A binding site made of loops poses a mixed chemical problem. Exposed backbone groups need hydrogen-bond partners, charged side chains need counter-charges or water, and nonpolar side chains lie among them. Here a 94-residue helical minibinder faces such a site on a cupin domain protein from Sulfitobacter sp. THAF37. All structures and binding effects below are inferred by computation, not observed.

Target sequence: MVRRGARRTIGSNMAGLVEELLSPDLTDDFEVVHSTFQPHSRITDSVIRPTQEVGYLVSGQLEVEIEGTTHLLTPGDSFRVRGEAFRWANPFDTPAVAIWVIAPPVY

Starting binder: SGLSKRERAEQERREALAKLRRHMSRIQRRIAERVEEEYKMLPGGGDEERVRRELRERIEAEKESFYEELYRTMVEKHPRHAEELREVYEEMRQ

Predicted starting complex, target first:
Amino acid sequence: MVRRGARRTIGSNMAGLVEELLSPDLTDDFEVVHSTFQPHSRITDSVIRPTQEVGYLVSGQLEVEIEGTTHLLTPGDSFRVRGEAFRWANPFDTPAVAIWVIAPPVY
Amino acid sequence: SGLSKRERAEQERREALAKLRRHMSRIQRRIAERVEEEYKMLPGGGDEERVRRELRERIEAEKESFYEELYRTMVEKHPRHAEELREVYEEMRQ
Repeated sequence: MVRRGARRTIGSNMAGLVEELLSPDLTDDFEVVHSTFQPHSRITDSVIRPTQEVGYLVSGQLEVEIEGTTHLLTPGDSFRVRGEAFRWANPFDTPAVAIWVIAPPVY
Repeated sequence: SGLSKRERAEQERREALAKLRRHMSRIQRRIAERVEEEYKMLPGGGDEERVRRELRERIEAEKESFYEELYRTMVEKHPRHAEELREVYEEMRQ
């Protein structure tokens, strides 16, 4: 079990993305991540990971680009990234919060 | 299927040691990738070599924290094999 106040922060808070590990420990062959995309933040270059990832938007709005195609996500939307080029932007005034399941772990 | 108690314990040992090695190896392989990923997110300009070195130092420090937590959790889950897990942990940290 992991309580909200005891989550491990992963990565750096670069580009306005704050990531916290929801997985209770580091022993699973997947990771579950809580991502907060700060207002008016984005990444400039697409990233590619050797993973299968599913994201679910909990709150806010988020623009994502998957293999060159841009989508506007609203709460309740889910999406998959399976080795495709991925880029995101939050051009809005509120944080966006998403949950990710990623396999294998890349932390 | 009819694995004996001894056979199940031996399978648990092998799986636990392999898991620790696999996860530590994955974290190690990620260092260079994470340095490049984070470097690409920075604004351009400045001293490339210094910035990459500073990123690597921070990421390596984070890696040590991950290794320690992973090891502690594995021992907690598999107390019967704690000594062998420690041997793998010390080996992989070199």

The binder's first helix initially touches target Met14, Thr27, Asp29, Ile43, Pro105 and Val106, while its second lies against target Arg8, Asp25, Leu26, Thr27 and Tyr107. Every change is made in the binder, and each trial is compared with the parent, the best design so far.

## Trial 1: Position 37

With Glu37→Phe, computed binding goes down. The helix 1 glutamate has no steady partner, whereas the ring reaches target Met14. Elsewhere, binder Phe66 gains contact with target Ile10, but binder Ser65 loses its hydrogen bond to target Arg8. Added nonpolar contact is apparently not enough, and Glu37 stays.

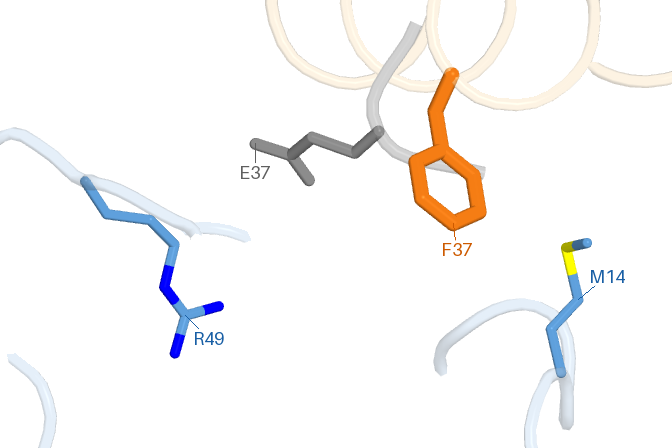
Glu37→Phe near target Met14 and Arg49, with the old side chain gray, the new one orange and target residues blue. In every panel, a dashed line is a polar contact in that particular model; the description keeps to bonds found in a majority of the models.

## Trial 2: Positions 26, 37 and 69

Arg26→Lys/Glu37→Asp/Glu69→Thr is predicted to bind far worse and is discarded. No reliable bound arrangement emerges. In the parent, Arg26 touches target Pro105, and Glu69 on helix 2 forms a salt bridge with target Arg8. Threonine cannot supply that charge, a plausible cause, although the three changes cannot be separated.

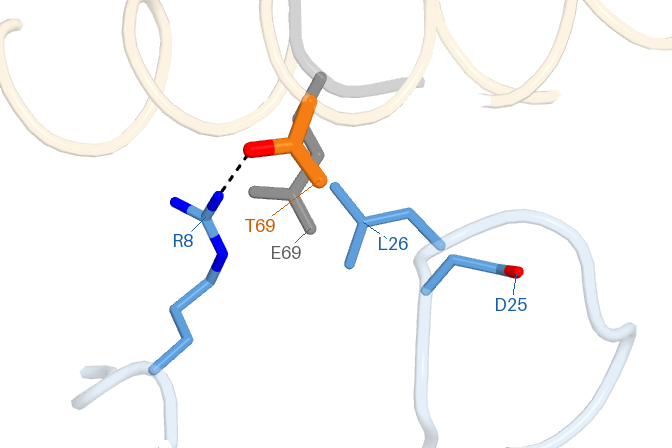
Glu69→Thr with target Arg8, Asp25 and Leu26.

## Trial 3: Position 19

Lys19→Asn leaves computed binding about level. Either helix 1 residue hydrogen-bonds to the backbone of target Thr27, and the variant also brings binder His23 against target Asp29. A neutral amide seems an adequate substitute, but the parent keeps lysine.

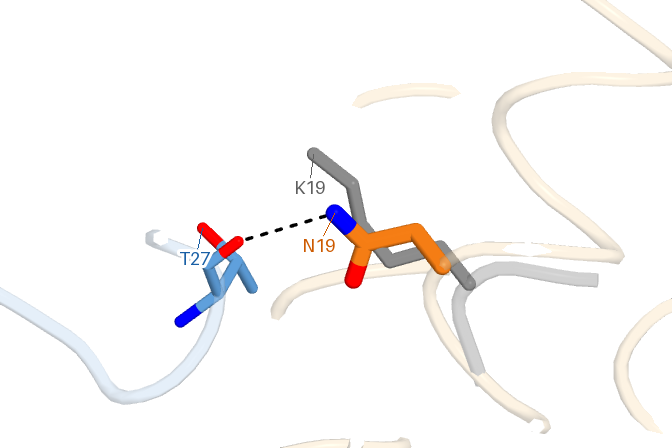
Lys19→Asn beside target Thr27.

## Trial 4: Position 38

Glu38→Trp is predicted to bind about as well as the parent. This helix 1 position trades contact with target Met14 for Gly11 and Ser12, while neighboring binder residues reach target Asp45, Arg49 and Tyr107. The extra contacts bring no clear benefit, so Glu38 remains.

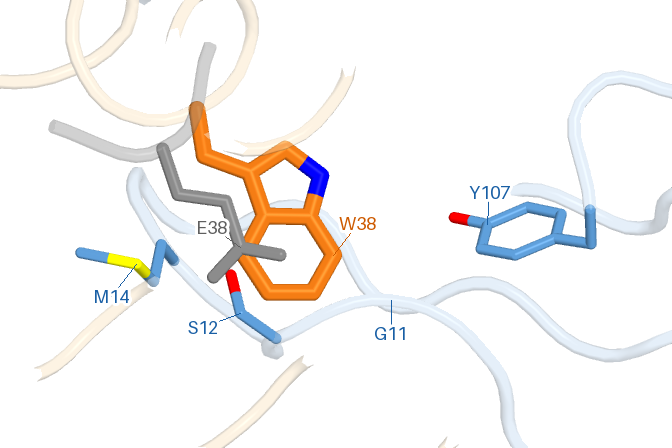
Glu38→Trp with target Gly11, Ser12, Met14 and Tyr107.

## Trial 5: Position 66

With Phe66→Met, computed binding goes up. Both side chains project from helix 2 among target Arg8, Leu26 and Tyr107. With methionine, binder Ile27 also meets target Tyr107, binder Arg30 shifts its hydrogen bond from the backbone of target Val106 to that of Tyr107, and binder Arg34 bonds to the backbone of target Gly11. A flexible, unbranched chain may let the surfaces settle together better than a rigid ring does. Met66 is carried forward.

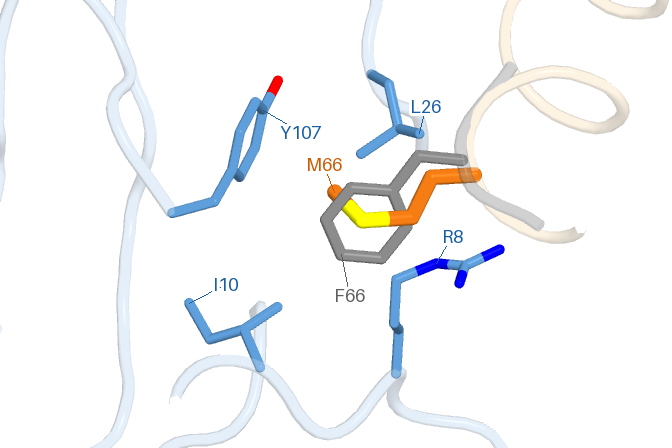
Phe66→Met among target Arg8, Ile10, Leu26 and Tyr107.

## Trial 6: Positions 30, 70 and 77

Arg30→His/Leu70→Lys/Lys77→Ile sends computed binding sharply down, and the complex cannot be modelled with confidence. In the parent, Arg30 bonds to the backbone of target Tyr107, Leu70 covers target Leu26 and Thr27, and Lys77 engages target Asp25 and Thr27. Shortening the first, charging the second or making the third nonpolar could each do harm. None is kept.

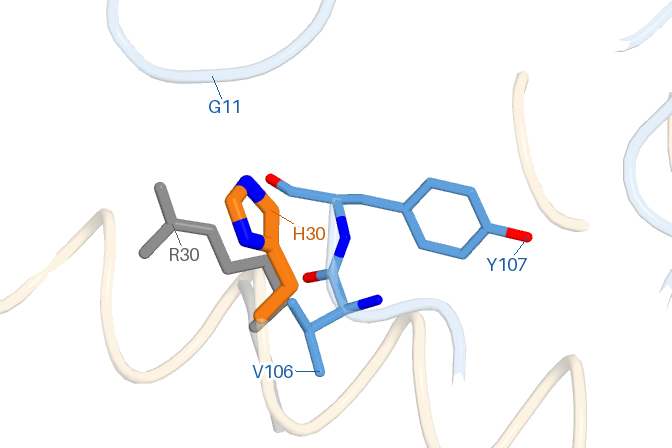
Arg30→His, overlaid on the parent's pose, with target Gly11, Val106 and Tyr107.

## Trial 7: Position 70

Leu70→Val is predicted to bind worse. The shorter helix 2 side chain still touches target Leu26 but misses Thr27, and binder Lys77 loses its salt bridge to target Asp25. New polar links from helix 1 to target Thr27 and Asp29 do not compensate. Leucine's reach appears useful, and it stays.

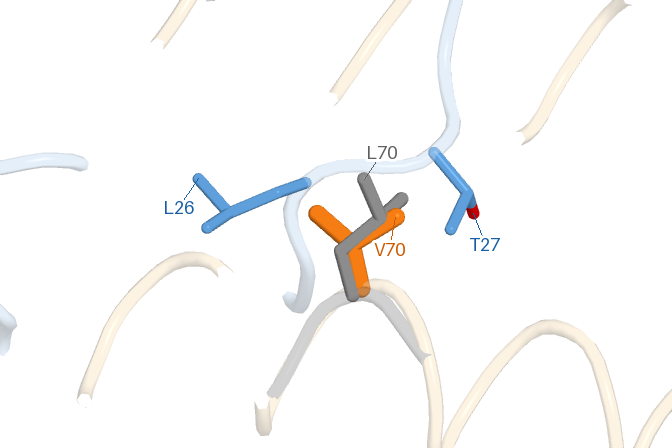
Leu70→Val beside target Leu26 and Thr27.

## Trial 8: Position 27

After Ile27→Trp, computed binding goes down. Isoleucine on helix 1 rests against target Tyr107; tryptophan keeps that contact, bonds to its backbone and reaches target Leu26. However, binder Arg30 leaves Tyr107 and sits near the like-charged target Arg49, while binder Arg34 loses its bond to target Gly11. The bulky ring probably gains at its neighbors' expense, and is dropped.

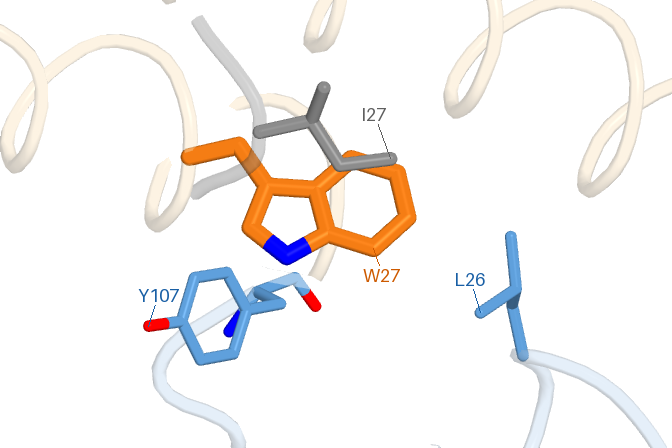
Ile27→Trp with target Leu26 and Tyr107.

## Trial 9: Position 66

Met66→Tyr is predicted to bind far worse. Tyrosine retains target Arg8, Leu26 and Tyr107, adds Ile10 and hydrogen-bonds to the backbone of target Thr9, so the contacts alone do not explain the loss. A rigid ring with a polar tip may be costly to accommodate. The parent is unchanged.

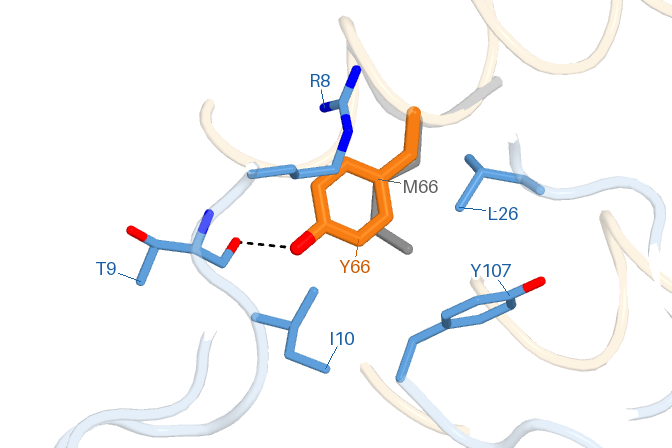
Met66→Tyr among target Arg8, Thr9, Ile10, Leu26 and Tyr107.

## Trial 10: Position 26

Arg26→Ile is predicted to bind better. From helix 1, arginine touches only target Pro105, whereas isoleucine lies along Pro105, Val106 and Tyr107. These target side chains offer a largely nonpolar surface, which probably suits a compact hydrocarbon more than a long, charged chain. Ile26 joins Met66 in the parent.

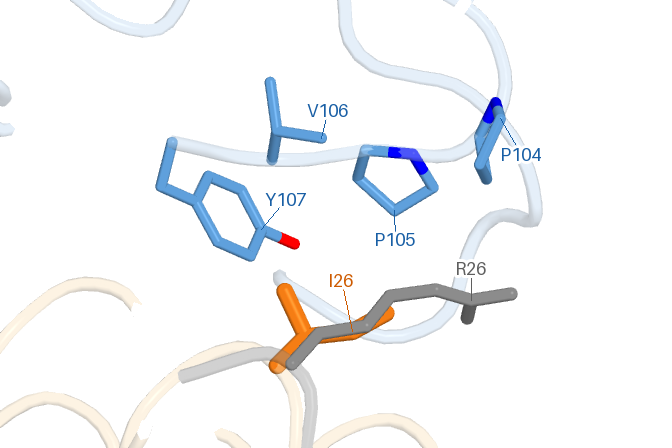
Arg26→Ile along target Pro104, Pro105, Val106 and Tyr107.

## Trial 11: Position 66

With Met66→Leu, computed binding goes down steeply. Leucine still meets target Arg8 and Leu26 but loses Tyr107. Although similar in size, it branches where methionine extends, and so may be unable to span all three partners. Methionine is retained.

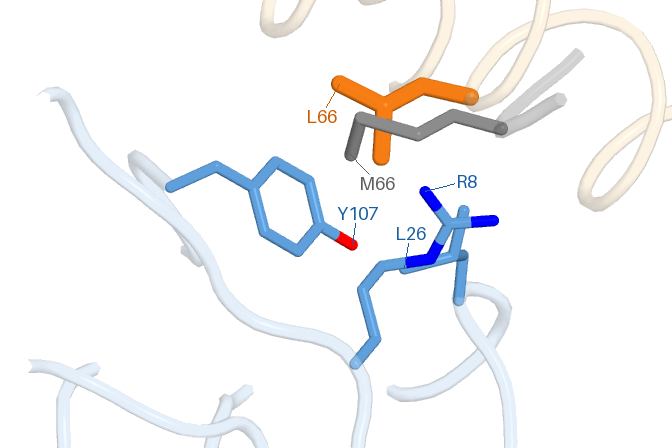
Met66→Leu with target Arg8, Leu26 and Tyr107.

## Trial 12: Positions 45, 56 and 66

Gly45→Glu/Arg56→Met/Met66→Ile is predicted to bind much worse and is set aside. Binder positions 45, in a loop, and 56, on helix 2, have no steady target partner before or after. Ile66 keeps target Leu26 and Tyr107 but loses Arg8, and binder Ile26 parts from target Pro105 and Tyr107. Branching at 66 is a reasonable suspect, though the other changes could act indirectly.

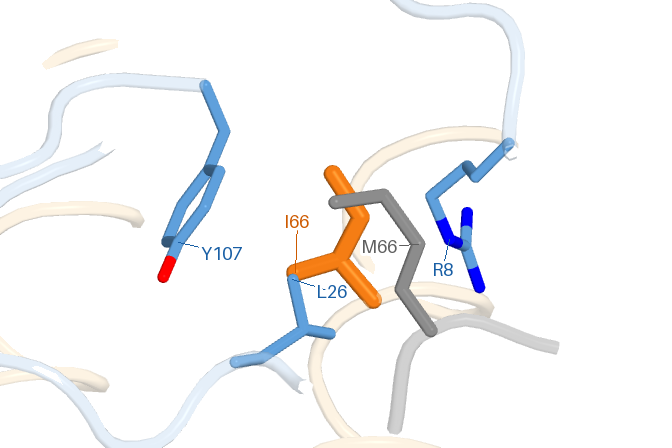
Met66→Ile with target Arg8, Leu26 and Tyr107.

## Trial 13: Position 74

Met74→Pro takes computed binding far down. Methionine's contact with target Thr27 disappears, as do the links from binder Thr73 and Lys77 to target Asp25 and from binder His23 to target Thr27. Proline lacks the backbone amide hydrogen that helices use, so it probably distorts this part of helix 2. Met74 stays.

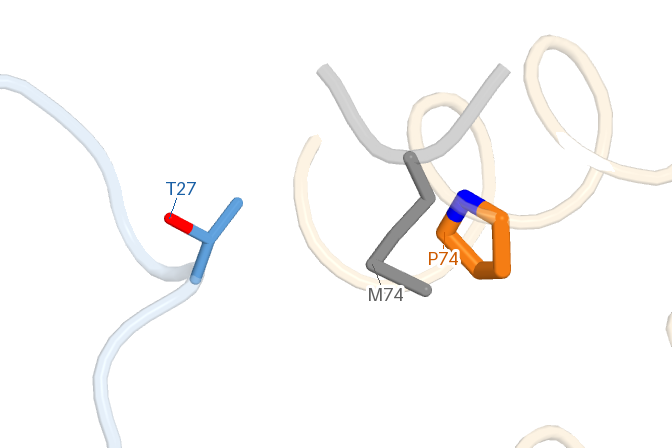
Met74→Pro near target Thr27.

## Trial 14: Position 34

After Arg34→Met, computed binding is essentially unchanged. The helix 1 arginine touches target Gly11 and bonds to its backbone; methionine gives up the bond but touches both Gly11 and Ser12. The exchange may roughly balance, and the parent keeps arginine.

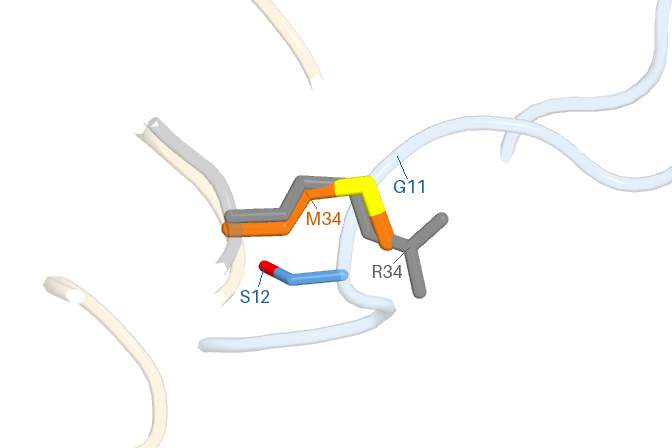
Arg34→Met beside target Gly11 and Ser12.

## Trial 15: Positions 59, 69 and 73

With Ile59→Leu/Glu69→Asp/Thr73→Ser, all on helix 2, computed binding goes up. Position 59 has no steady target contact in either form. Asp69 keeps the salt bridge to target Arg8 but leaves Leu26, and Ser73 keeps target Asp25 but leaves Thr27, against which binder Lys77 now rests. Smaller side chains may permit a closer fit, but no single change can be credited. All three enter the parent.

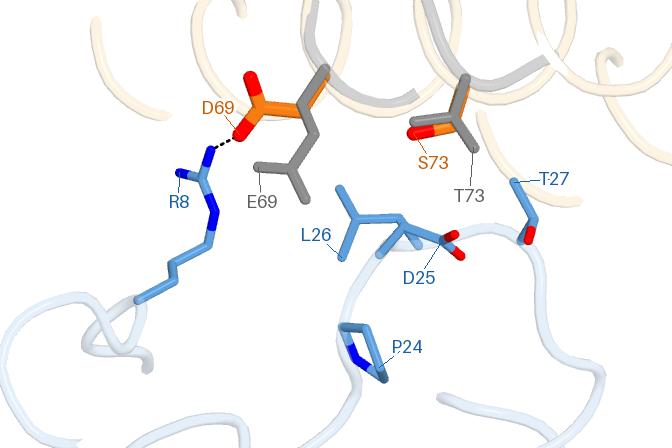
Glu69→Asp/Thr73→Ser with target Arg8, Pro24, Asp25, Leu26 and Thr27.

## Trial 16: Position 27

Ile27→Leu is predicted to bind worse. Both isomers touch target Tyr107, while a backbone hydrogen bond between binder Ser65 and target Arg8 is lost. These contacts do not establish a cause; isoleucine's shape may simply fit better. It remains in place.

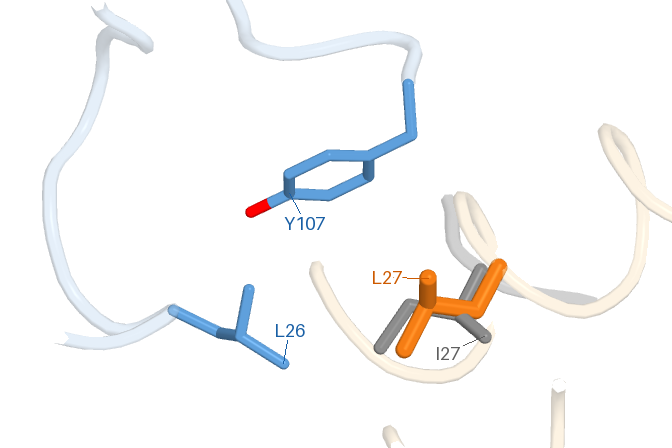
Ile27→Leu near target Leu26 and Tyr107.

## Trial 17: Positions 41, 66 and 69

For Met41→Tyr/Met66→Glu/Asp69→Glu, computed binding goes down greatly, with no dependable placement on the target. In the parent, Met41 on helix 1 touches target Met14. Glutamate at 69 paired with target Arg8 in earlier designs, so suspicion falls more on placing a charge at 66, against target Leu26 and Tyr107. Tyr41 may also contribute, and the variant is discarded.

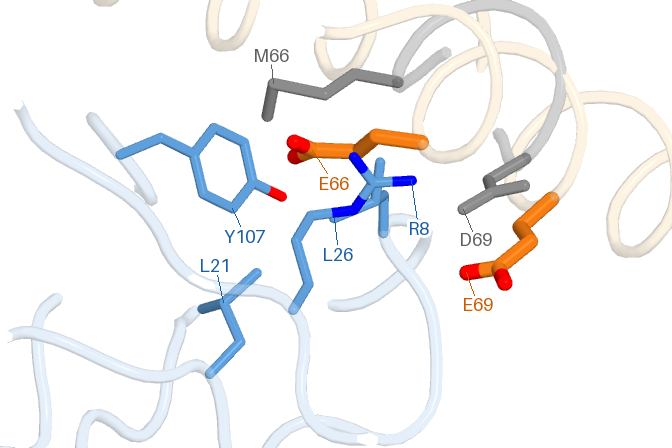
Met66→Glu/Asp69→Glu, overlaid on the parent's pose, with target Arg8, Leu21, Leu26 and Tyr107.

## Trial 18: Position 87

Glu87→Ala makes little difference to computed binding and is not adopted. Neither helix 3 residue steadily touches the target. The backbone bond between binder Ser65 and target Arg8 disappears here too, suggesting that its loss alone does not explain trial 16.

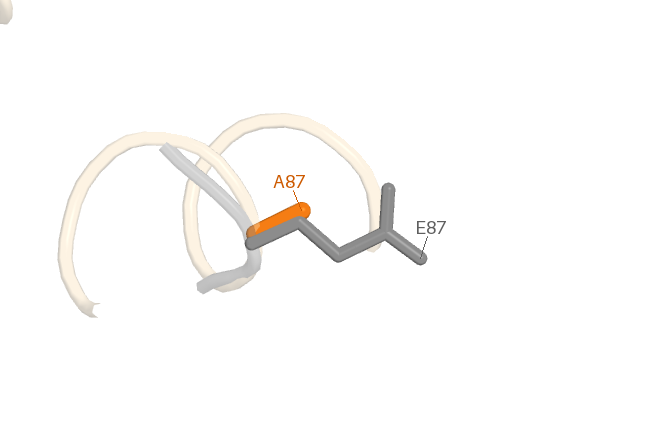
Glu87→Ala, with no target residue close enough to draw.

## What the target asks of a binder

The best design carries Arg26→Ile/Ile59→Leu/Phe66→Met/Glu69→Asp/Thr73→Ser. It is predicted to bind far better than the starting binder, and its interface is modelled with confidence.

Final binder: SGLSKRERAEQERREALAKLRRHMSIIQRRIAERVEEEYKMLPGGGDEERVRRELRERLEAEKESMYEDLYRSMVEKHPRHAEELREVYEEMRQ

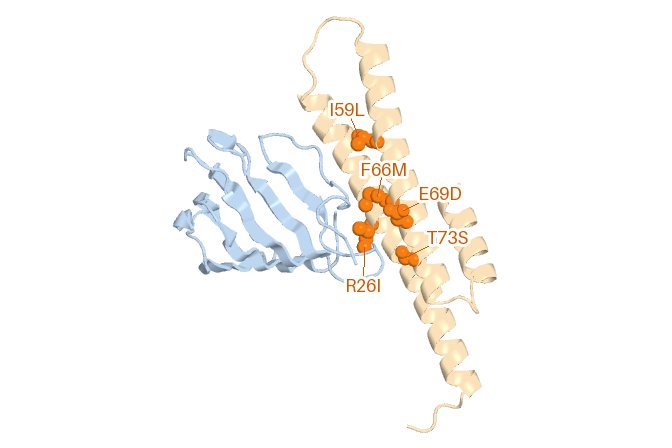
The final complex, with the target pale blue, the binder pale orange and side chains that differ from the start as orange spheres.

The predictions favor a closely fitted nonpolar center. Binder position 66 does best with flexible methionine, spanning target Arg8, Leu26 and Tyr107. Isoleucines at binder positions 26 and 27 cover the target stretch from Pro105 to Tyr107, while binder Leu70 and Met74 together cover target Leu26 and Thr27.

Around this center, the favored design matches charges: binder Asp69 pairs with target Arg8, binder Lys77 with target Asp25, and binder Lys19 and Arg22 with target Asp29. Binder Arg30 bonds to the target backbone, and the small Ser73 rests against target Asp25. Binder positions 19, 34, 38 and 87 each tolerate the one substitute tried.

The predictions argue against rings or branched chains at binder position 66, and probably a charge there. They also disfavor tryptophan or leucine at 27, phenylalanine at 37, a shortened side chain at 70 and proline at 74. On this target, a side chain's fit with its neighbors appears to matter more than how many residues it touches.